# A nanobody against a Fis-like protein

A glutamate sat on a helix in the middle of this site, an acid beside a patch of leucine, valine and tyrosine. It belonged to our target, a putative Fis-like DNA-binding protein from a Pseudomonadales bacterium.

The target sequence: MAKKNISKAVRRTVEAYIADMEDQEITDLYELVLKEVEAPMLNSVLRHTGNNQSKTATMLGLSRGTLRKKLRKYRLL

The starting nanobody, 125 residues long: QVQLVESGGGSVQAGGSLRLSCAASGQTSKIAVMGWFRQAPGKEREGVAALSRLLREAYYADSVKGRFTVSLDNAKNTVYLQMNSLKPEDTALYYCAASGGTDLLANPDSPDTYWGQGTQVTVSA

The predicted pose of the binder on its target:
Amino acid sequence: MAKKNISKAVRRTVEAYIADMEDQEITDLYELVLKEVEAPMLNSVLRHTGNNQSKTATMLGLSRGTLRKKLRKYRLL
Amino acid sequence: QVQLVESGGGSVQAGGSLRLSCAASGQTSKIAVMGWFRQAPGKEREGVAALSRLLREAYYADSVKGRFTVSLDNAKNTVYLQMNSLKPEDTALYYCAASGGTDLLANPDSPDTYWGQGTQVTVSA
Repeated sequence: MAKKNISKAVRRTVEAYIADMEDQEITDLYELVLKEVEAPMLNSVLRHTGNNQSKTATMLGLSRGTLRKKLRKYRLL
Repeated sequence: QVQLVESGGGSVQAGGSLRLSCAASGQTSKIAVMGWFRQAPGKEREGVAALSRLLREAYYADSVKGRFTVSLDNAKNTVYLQMNSLKPEDTALYYCAASGGTDLLANPDSPDTYWGQGTQVTVSA
């Protein structure tokens, strides 16, 4: 049975990406990883709340301002 | 500040193959997805294939699944499109695209999307 382990998935993805880049300079890995996690998390909670930003912000523990900034970043508005 | 240069277009008979490539240069460090769109005369531009740089996950339009393969060389910032079993309806201007977002095929008109000049693919019966 495959275990559901987000930290293993992130580690494997990061290690594979670094290997793929060989001698090319890596400078924005934090943001690349973060967007792959944040976008689906935001989208899933939005779907659950019927696009209610106040409820979504509460569920995520974010201010509404912070939530709106992230939604614009990921084109979920 | 990202430049995309396509190559590999041309003419081929139905059933044939072509391989497109597209090299990205400039400020490529924030590119998350690279891919291909196409536009036939009188039709809207449509997504063909895309691939995540980080996840190495590929997405294909239904019309090309099983015939086209997208691949990516992260060390060279180059995306490829291997097109097999070509049909006359594949005739189009093919564009390389790159985006800082993770949803290139769904949101091609995003301001963080960069486009190549396009390369013509013509498939004769």

Every structure here was predicted, and every effect was computed from the modelled interface rather than measured. Numbering runs sequentially along each chain, without an antibody scheme.

That glutamate was the target's E36, and the binder's CDR2 lay against it. CDR1 met the target's D28, while CDR3 reached its K35 and R75. A script chose the changes, making each mutant from the best design so far, the template.

## CDR1 and CDR3 on the target's charged residues

With A to V at position 32 in CDR1, and G to L at 101 and T to P at 102 in CDR3, the target was predicted to be engaged better. The larger valine reached the target's E36, and leucine gave a previously idle position contact with its Y74 and R75. Proline kept the target's K35 but left E36, which gained a hydrogen bond from the binder's S52. Added nonpolar surface probably helped, and all three changes entered the template.

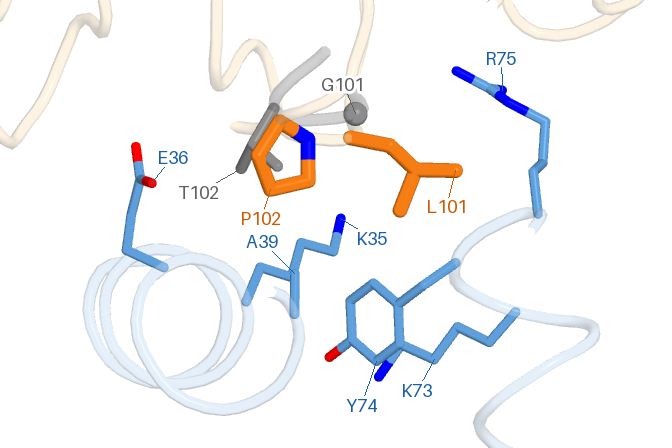
T102P and G101L near the target's K35, Y74 and R75, with old side chains gray, new ones orange and target residues blue. Each close-up shows one of several predicted models, with close polar atoms joined by dashes; the discussion ignores those that don't recur across predictions.

Next we looked at K to G at position 30 in CDR1 and N to V at 107 in CDR3. The predicted call was reduced binding. Glycine traded contact with the target's D28 for a backbone hydrogen bond to its K35. The target's R75 lost position 107 and its bonds to the binder's D103 and S110.

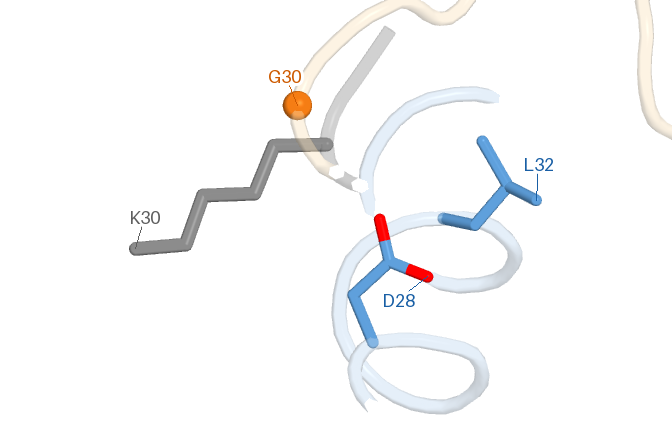
K30G beside the target's D28 and L32.

Changing S to R at position 52 in CDR2, with L to N at 101 and T to I at 113 in CDR3, compromised predicted affinity. Arginine made a salt bridge to the target's E36, but polar asparagine only grazed its Y74 and R75, which may have outweighed that. Position 113 stayed clear of the target.

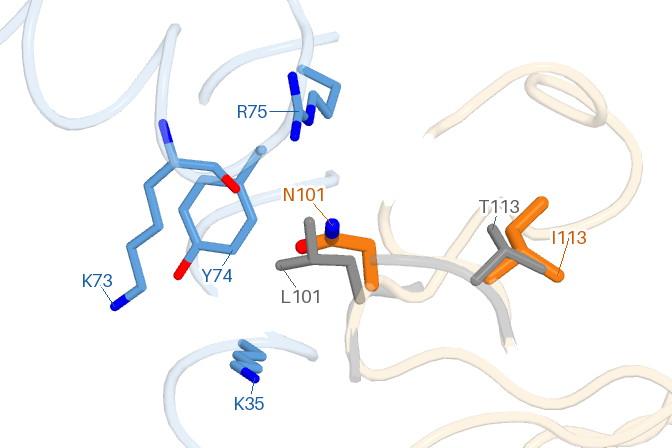
L101N and T113I, shown with the target's K73, Y74 and R75.

With S to E at position 29, V to I at 32 and L to I at 55 in CDR2, predicted binding weakened sharply, leaving no reliable pose. The serine had hydrogen-bonded to the target's D28, so an acid there may have been repelled. The other two positions had both rested against the target's E36.

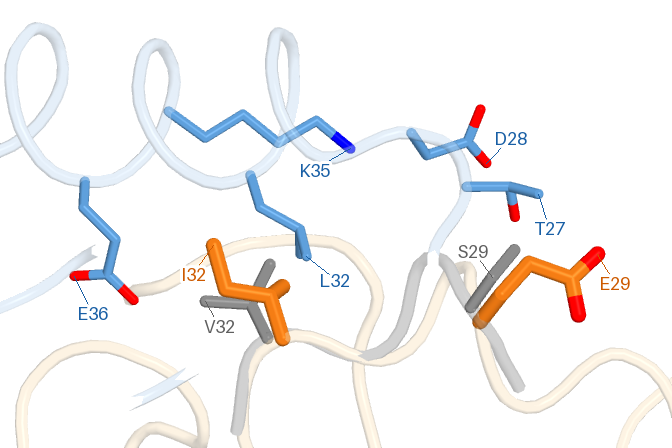
S29E and V32I near the target's D28 and E36.

As a variant of the template, V to A at position 32 with L to N at 101 was a weaker predicted binder. Alanine fell short of the target's E36, and asparagine again skimmed its Y74 and R75. This suggested that at least one of the larger nonpolar side chains mattered.

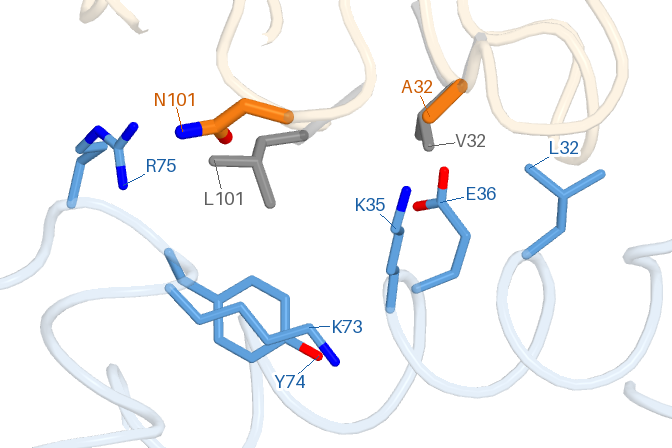
L101N and V32A with the target's E36, Y74 and R75.

With S to D at position 52, L to G at 101 and S to D at 110 in CDR3, modelled engagement was far worse and placement uncertain. Aspartate replaced a hydrogen-bond partner of the target's E36, inviting repulsion. Glycine removed the side chain that had met its Y74, and the serine bonding to its R75 was gone too.

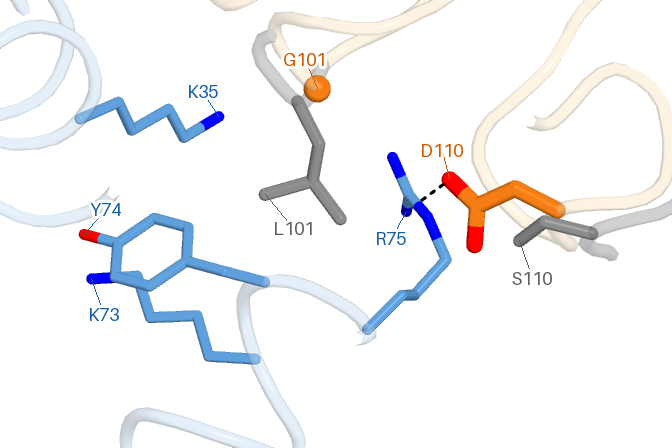
L101G and S110D near the target's Y74 and R75.

## CDR2 and the helical face

We then tried L to Y at position 54 in CDR2 and D to N at 112 in CDR3. The prediction was greatly reduced binding, without a trustworthy pose. Leucine had nestled among the target's T13, Y17, V33 and E36, where tyrosine may not fit. Neutral asparagine also could not keep aspartate's salt bridge to the target's R75.

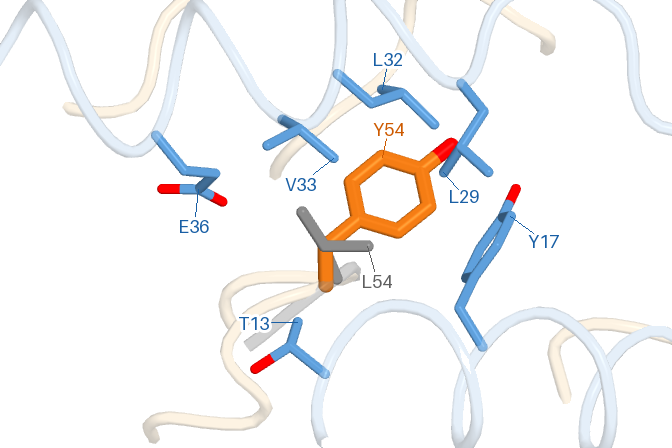
L54Y laid onto the earlier design's pose, among the target's T13, Y17, V33 and E36.

Changing L to N at position 55 and R to H at 56, both in CDR2, cost predicted affinity. Asparagine only brushed the target's E36, where leucine had lain against it. Histidine, usually uncharged, made a hydrogen bond to the target's D20 in place of arginine's salt bridge.

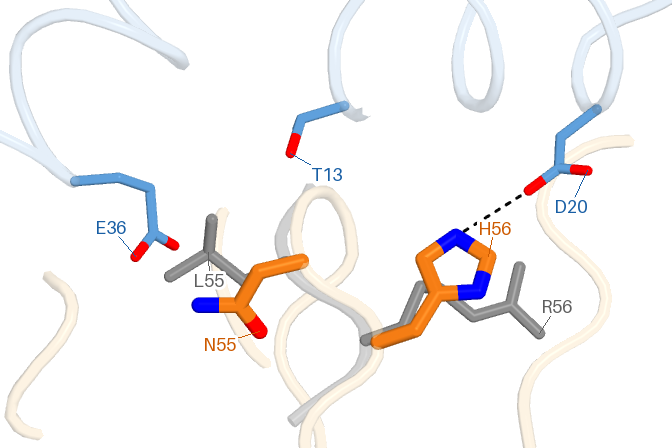
R56H and L55N facing the target's T13, D20 and E36.

## Along CDR3

With A to K at position 106 and N to L at 107, predicted binding improved. Position 106 made no lasting contact before or after. Leucine, like asparagine, lay against the target's R75, which gained the binder's P111 but lost bonds to D103 and S110. The binder's K30 also formed a salt bridge to the target's D28. Arginine's hydrocarbon stem may suit nonpolar neighbours. Both changes were carried forward.

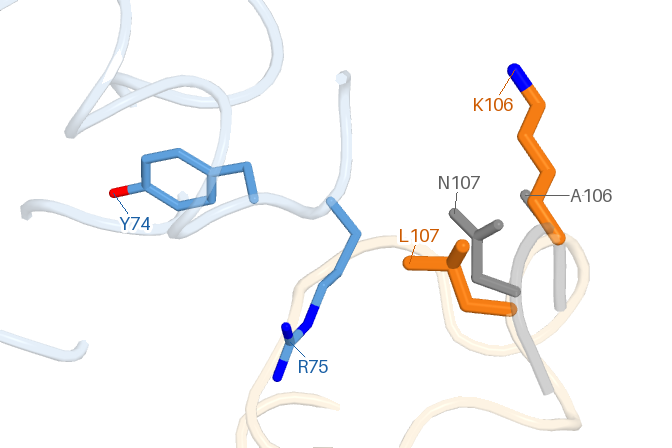
N107L and A106K near the target's Y74 and R75.

The mutant with V to T at position 33 in CDR1, G to F at 100 and D to G at 103 was a stronger predicted binder. Position 100 kept its backbone hydrogen bond to the target's K35, the other two stayed off the target, and the binder's K30 lost its salt bridge. The contacts did not explain the gain. This became the template.

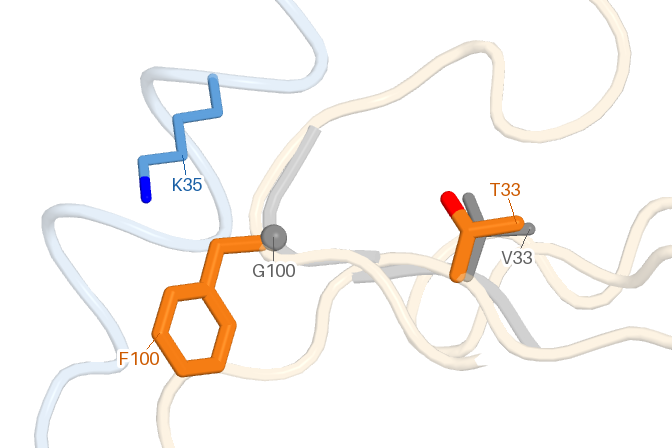
G100F and V33T, shown with the target's K35.

## Across the three loops

With K to S at position 30, V to A at 32 and L to F at 55, predicted engagement was far worse. Serine bonded to the target's D28 and K35, alanine shifted from its E36 to K35, and phenylalanine added contact with its T13. Yet the binder's L54 lost the target's E36, L101 lost R75, and framework N74 lost its hydrogen bond to D20. The new contacts apparently could not compensate.

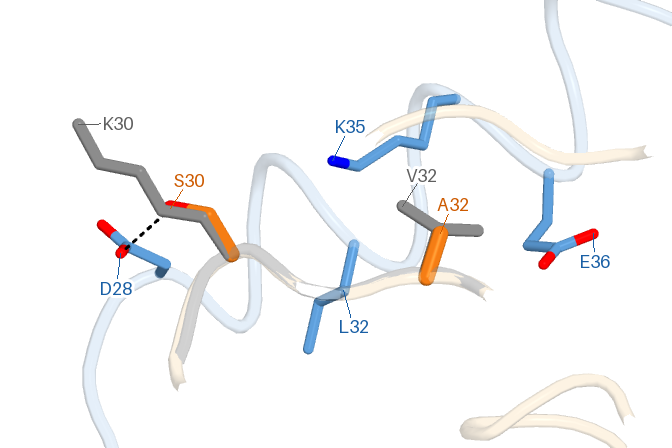
V32A and K30S near the target's D28, K35 and E36.

Next came V to Q at position 32 and L to Q at 54. Predicted binding fell steeply, and no dependable pose emerged. Valine had touched the target's E36, and leucine had covered the patch around its Y17, L32 and V33. Polar amides were probably costly to bury there.

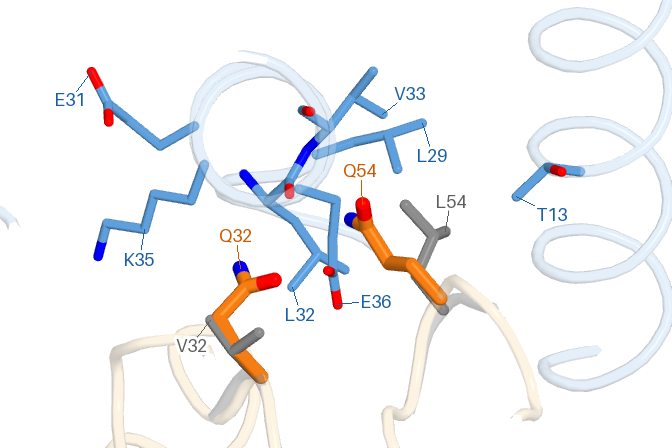
L54Q and V32Q laid onto the earlier design's pose, by the target's L32, V33 and E36.

Changing K to Q at position 30, R to K at 56 and L to D at 107 left predicted affinity about the same, and the template stayed. Lysine preserved the salt bridge to the target's D20. Glutamine loosened the contact with its D28, and aspartate lost its R75, so those two contacts seemed dispensable here.

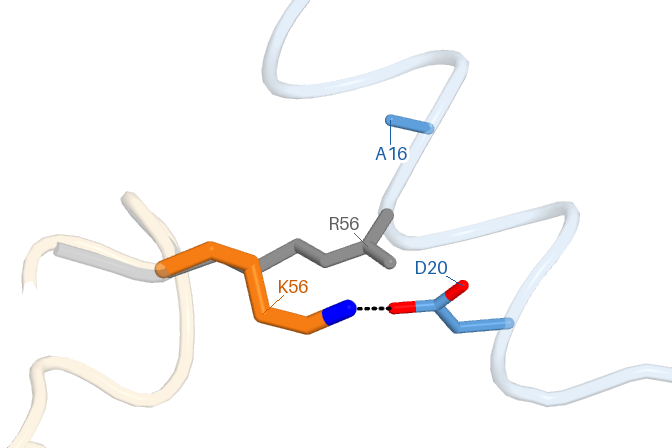
R56K beside the target's A16 and D20.

With K to S at position 30, I to L at 31 and L to F at 55, predicted binding weakened greatly. Serine kept contact with the target's D28, and position 31 still just brushed its L32. Phenylalanine again reached the target's T13, while the binder's L54 and N74 again lost E36 and D20. The ring may have displaced its neighbours, though it never appeared without the serine.

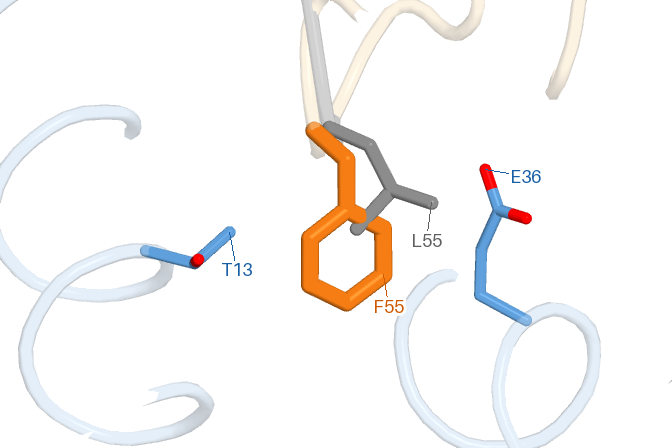
L55F against the target's T13 and E36.

As a variant of the template, R to M at position 56, P to L at 102 and L to S at 107 was a far weaker predicted binder. Uncharged methionine lost the target's D20, serine lost its R75, and leucine moved from its K35 and A39 to E36. The binder's V32 and S52 both let go of E36. Since position 107 had tolerated losing its contact, the other two changes were likelier causes.

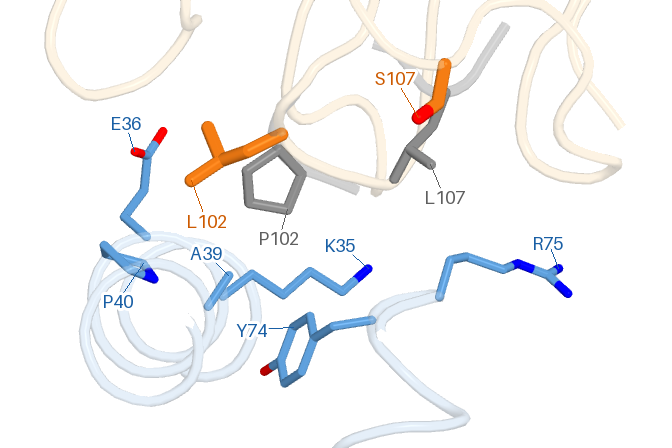
P102L and L107S with the target's K35, E36, A39 and R75.

With S to L at position 29, K to R at 30 and L to F at 101, modelled engagement was worse. Leucine touched the target's I26 and T27 but could not replace serine's hydrogen bonds to its T27 and D28. Arginine kept D28 but brought positive charge near the target's K35. Phenylalanine gained the target's K35 and K73, held Y74 and lost R75.

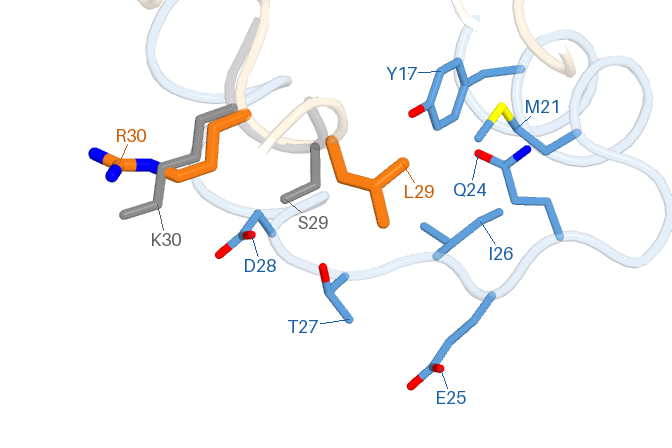
S29L and K30R near the target's I26, T27 and D28.

We looked at L to F at position 54, L to I at 101 and P to E at 102. The predicted call was much reduced binding, with no credible pose. Phenylalanine kept 54 nonpolar, so shape may also matter at the target's Y17 and V33 patch. However, the residues meeting its Y74 and A39 had changed too.

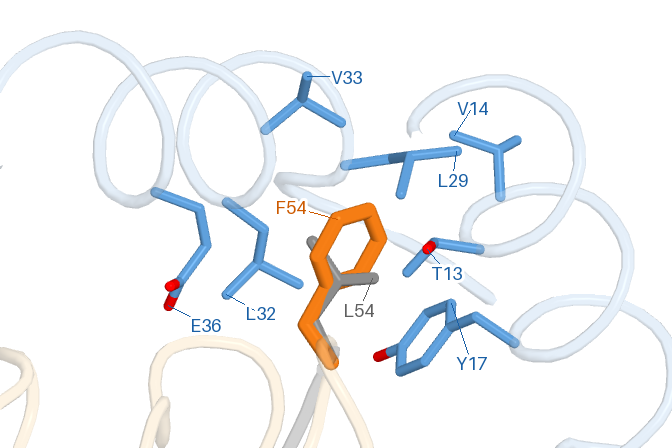
L54F among the target's T13, Y17, L32 and V33.

Changing S to T at position 29, L to Y at 55 and D to W at 112 lowered predicted affinity. Threonine's hydroxyl preserved the hydrogen bonds to the target's T27 and D28. Tyrosine scarcely met its E36, and tryptophan gave up the salt bridge to its R75, making these the likelier losses.

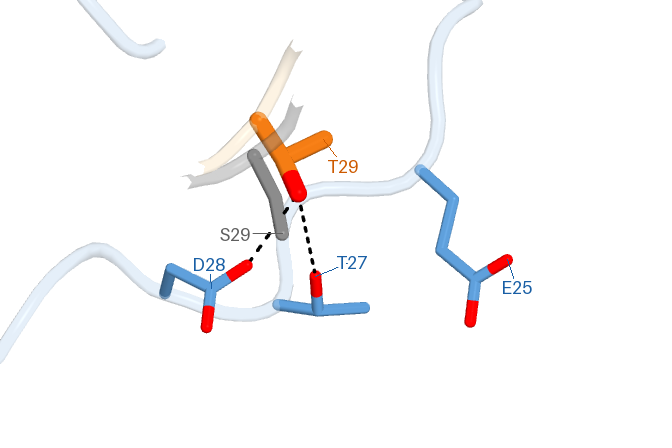
S29T beside the target's T27 and D28.

With I to Q at position 31 and L to T at 54, predicted binding weakened drastically, and the pose became unreliable. Isoleucine had only skimmed the target's L32. Threonine, shorter and more polar than leucine, probably could not span the patch from the target's T13 to V33.

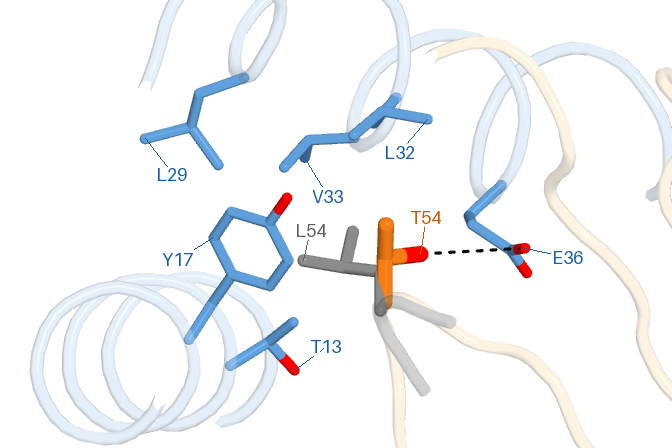
L54T among the target's T13, Y17, L32 and V33.

## The whole interface

The best design was the template formed when positions 33, 100 and 103 changed. It carried V32, T33, F100, L101, P102, G103, K106 and L107. It was predicted to bind far better than the start, with moderate confidence in its interface.

Its sequence: QVQLVESGGGSVQAGGSLRLSCAASGQTSKIVTMGWFRQAPGKEREGVAALSRLLREAYYADSVKGRFTVSLDNAKNTVYLQMNSLKPEDTALYYCAASFLPGLLKLPDSPDTYWGQGTQVTVSA

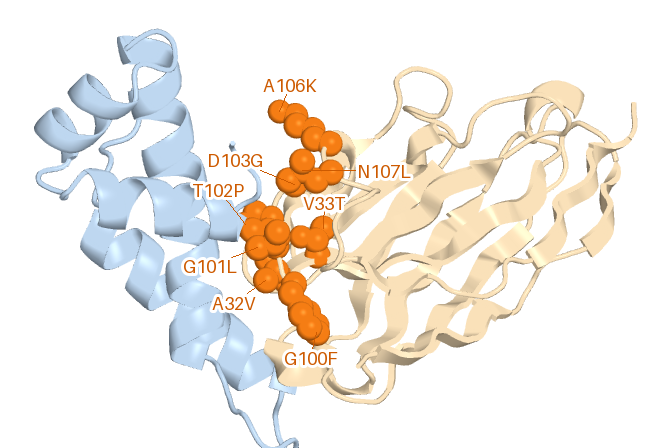
The final complex, with the target pale blue, the binder pale orange and side chains that differ from the start as orange spheres.

So what did this target want? The predictions favored leucine at binder position 54, on the target's T13, Y17, L32, V33 and E36. Around E36, they favored valine at 32, serine at 52 and leucine at 55. In CDR3, they favored leucine at 101 against the target's Y74 and R75, and proline at 102 against its K35 and A39.

At the edges, they favored a small hydroxyl at 29 for the target's T27 and D28, a positive charge at 56 for its D20, and aspartate at 112 for its R75.

They disfavored aromatic or polar replacements at 54 and 55, asparagine or glycine at 101, and acids at 29 or 52, facing the target's own acids. Because changes always came in groups, each of these preferences remained an inference.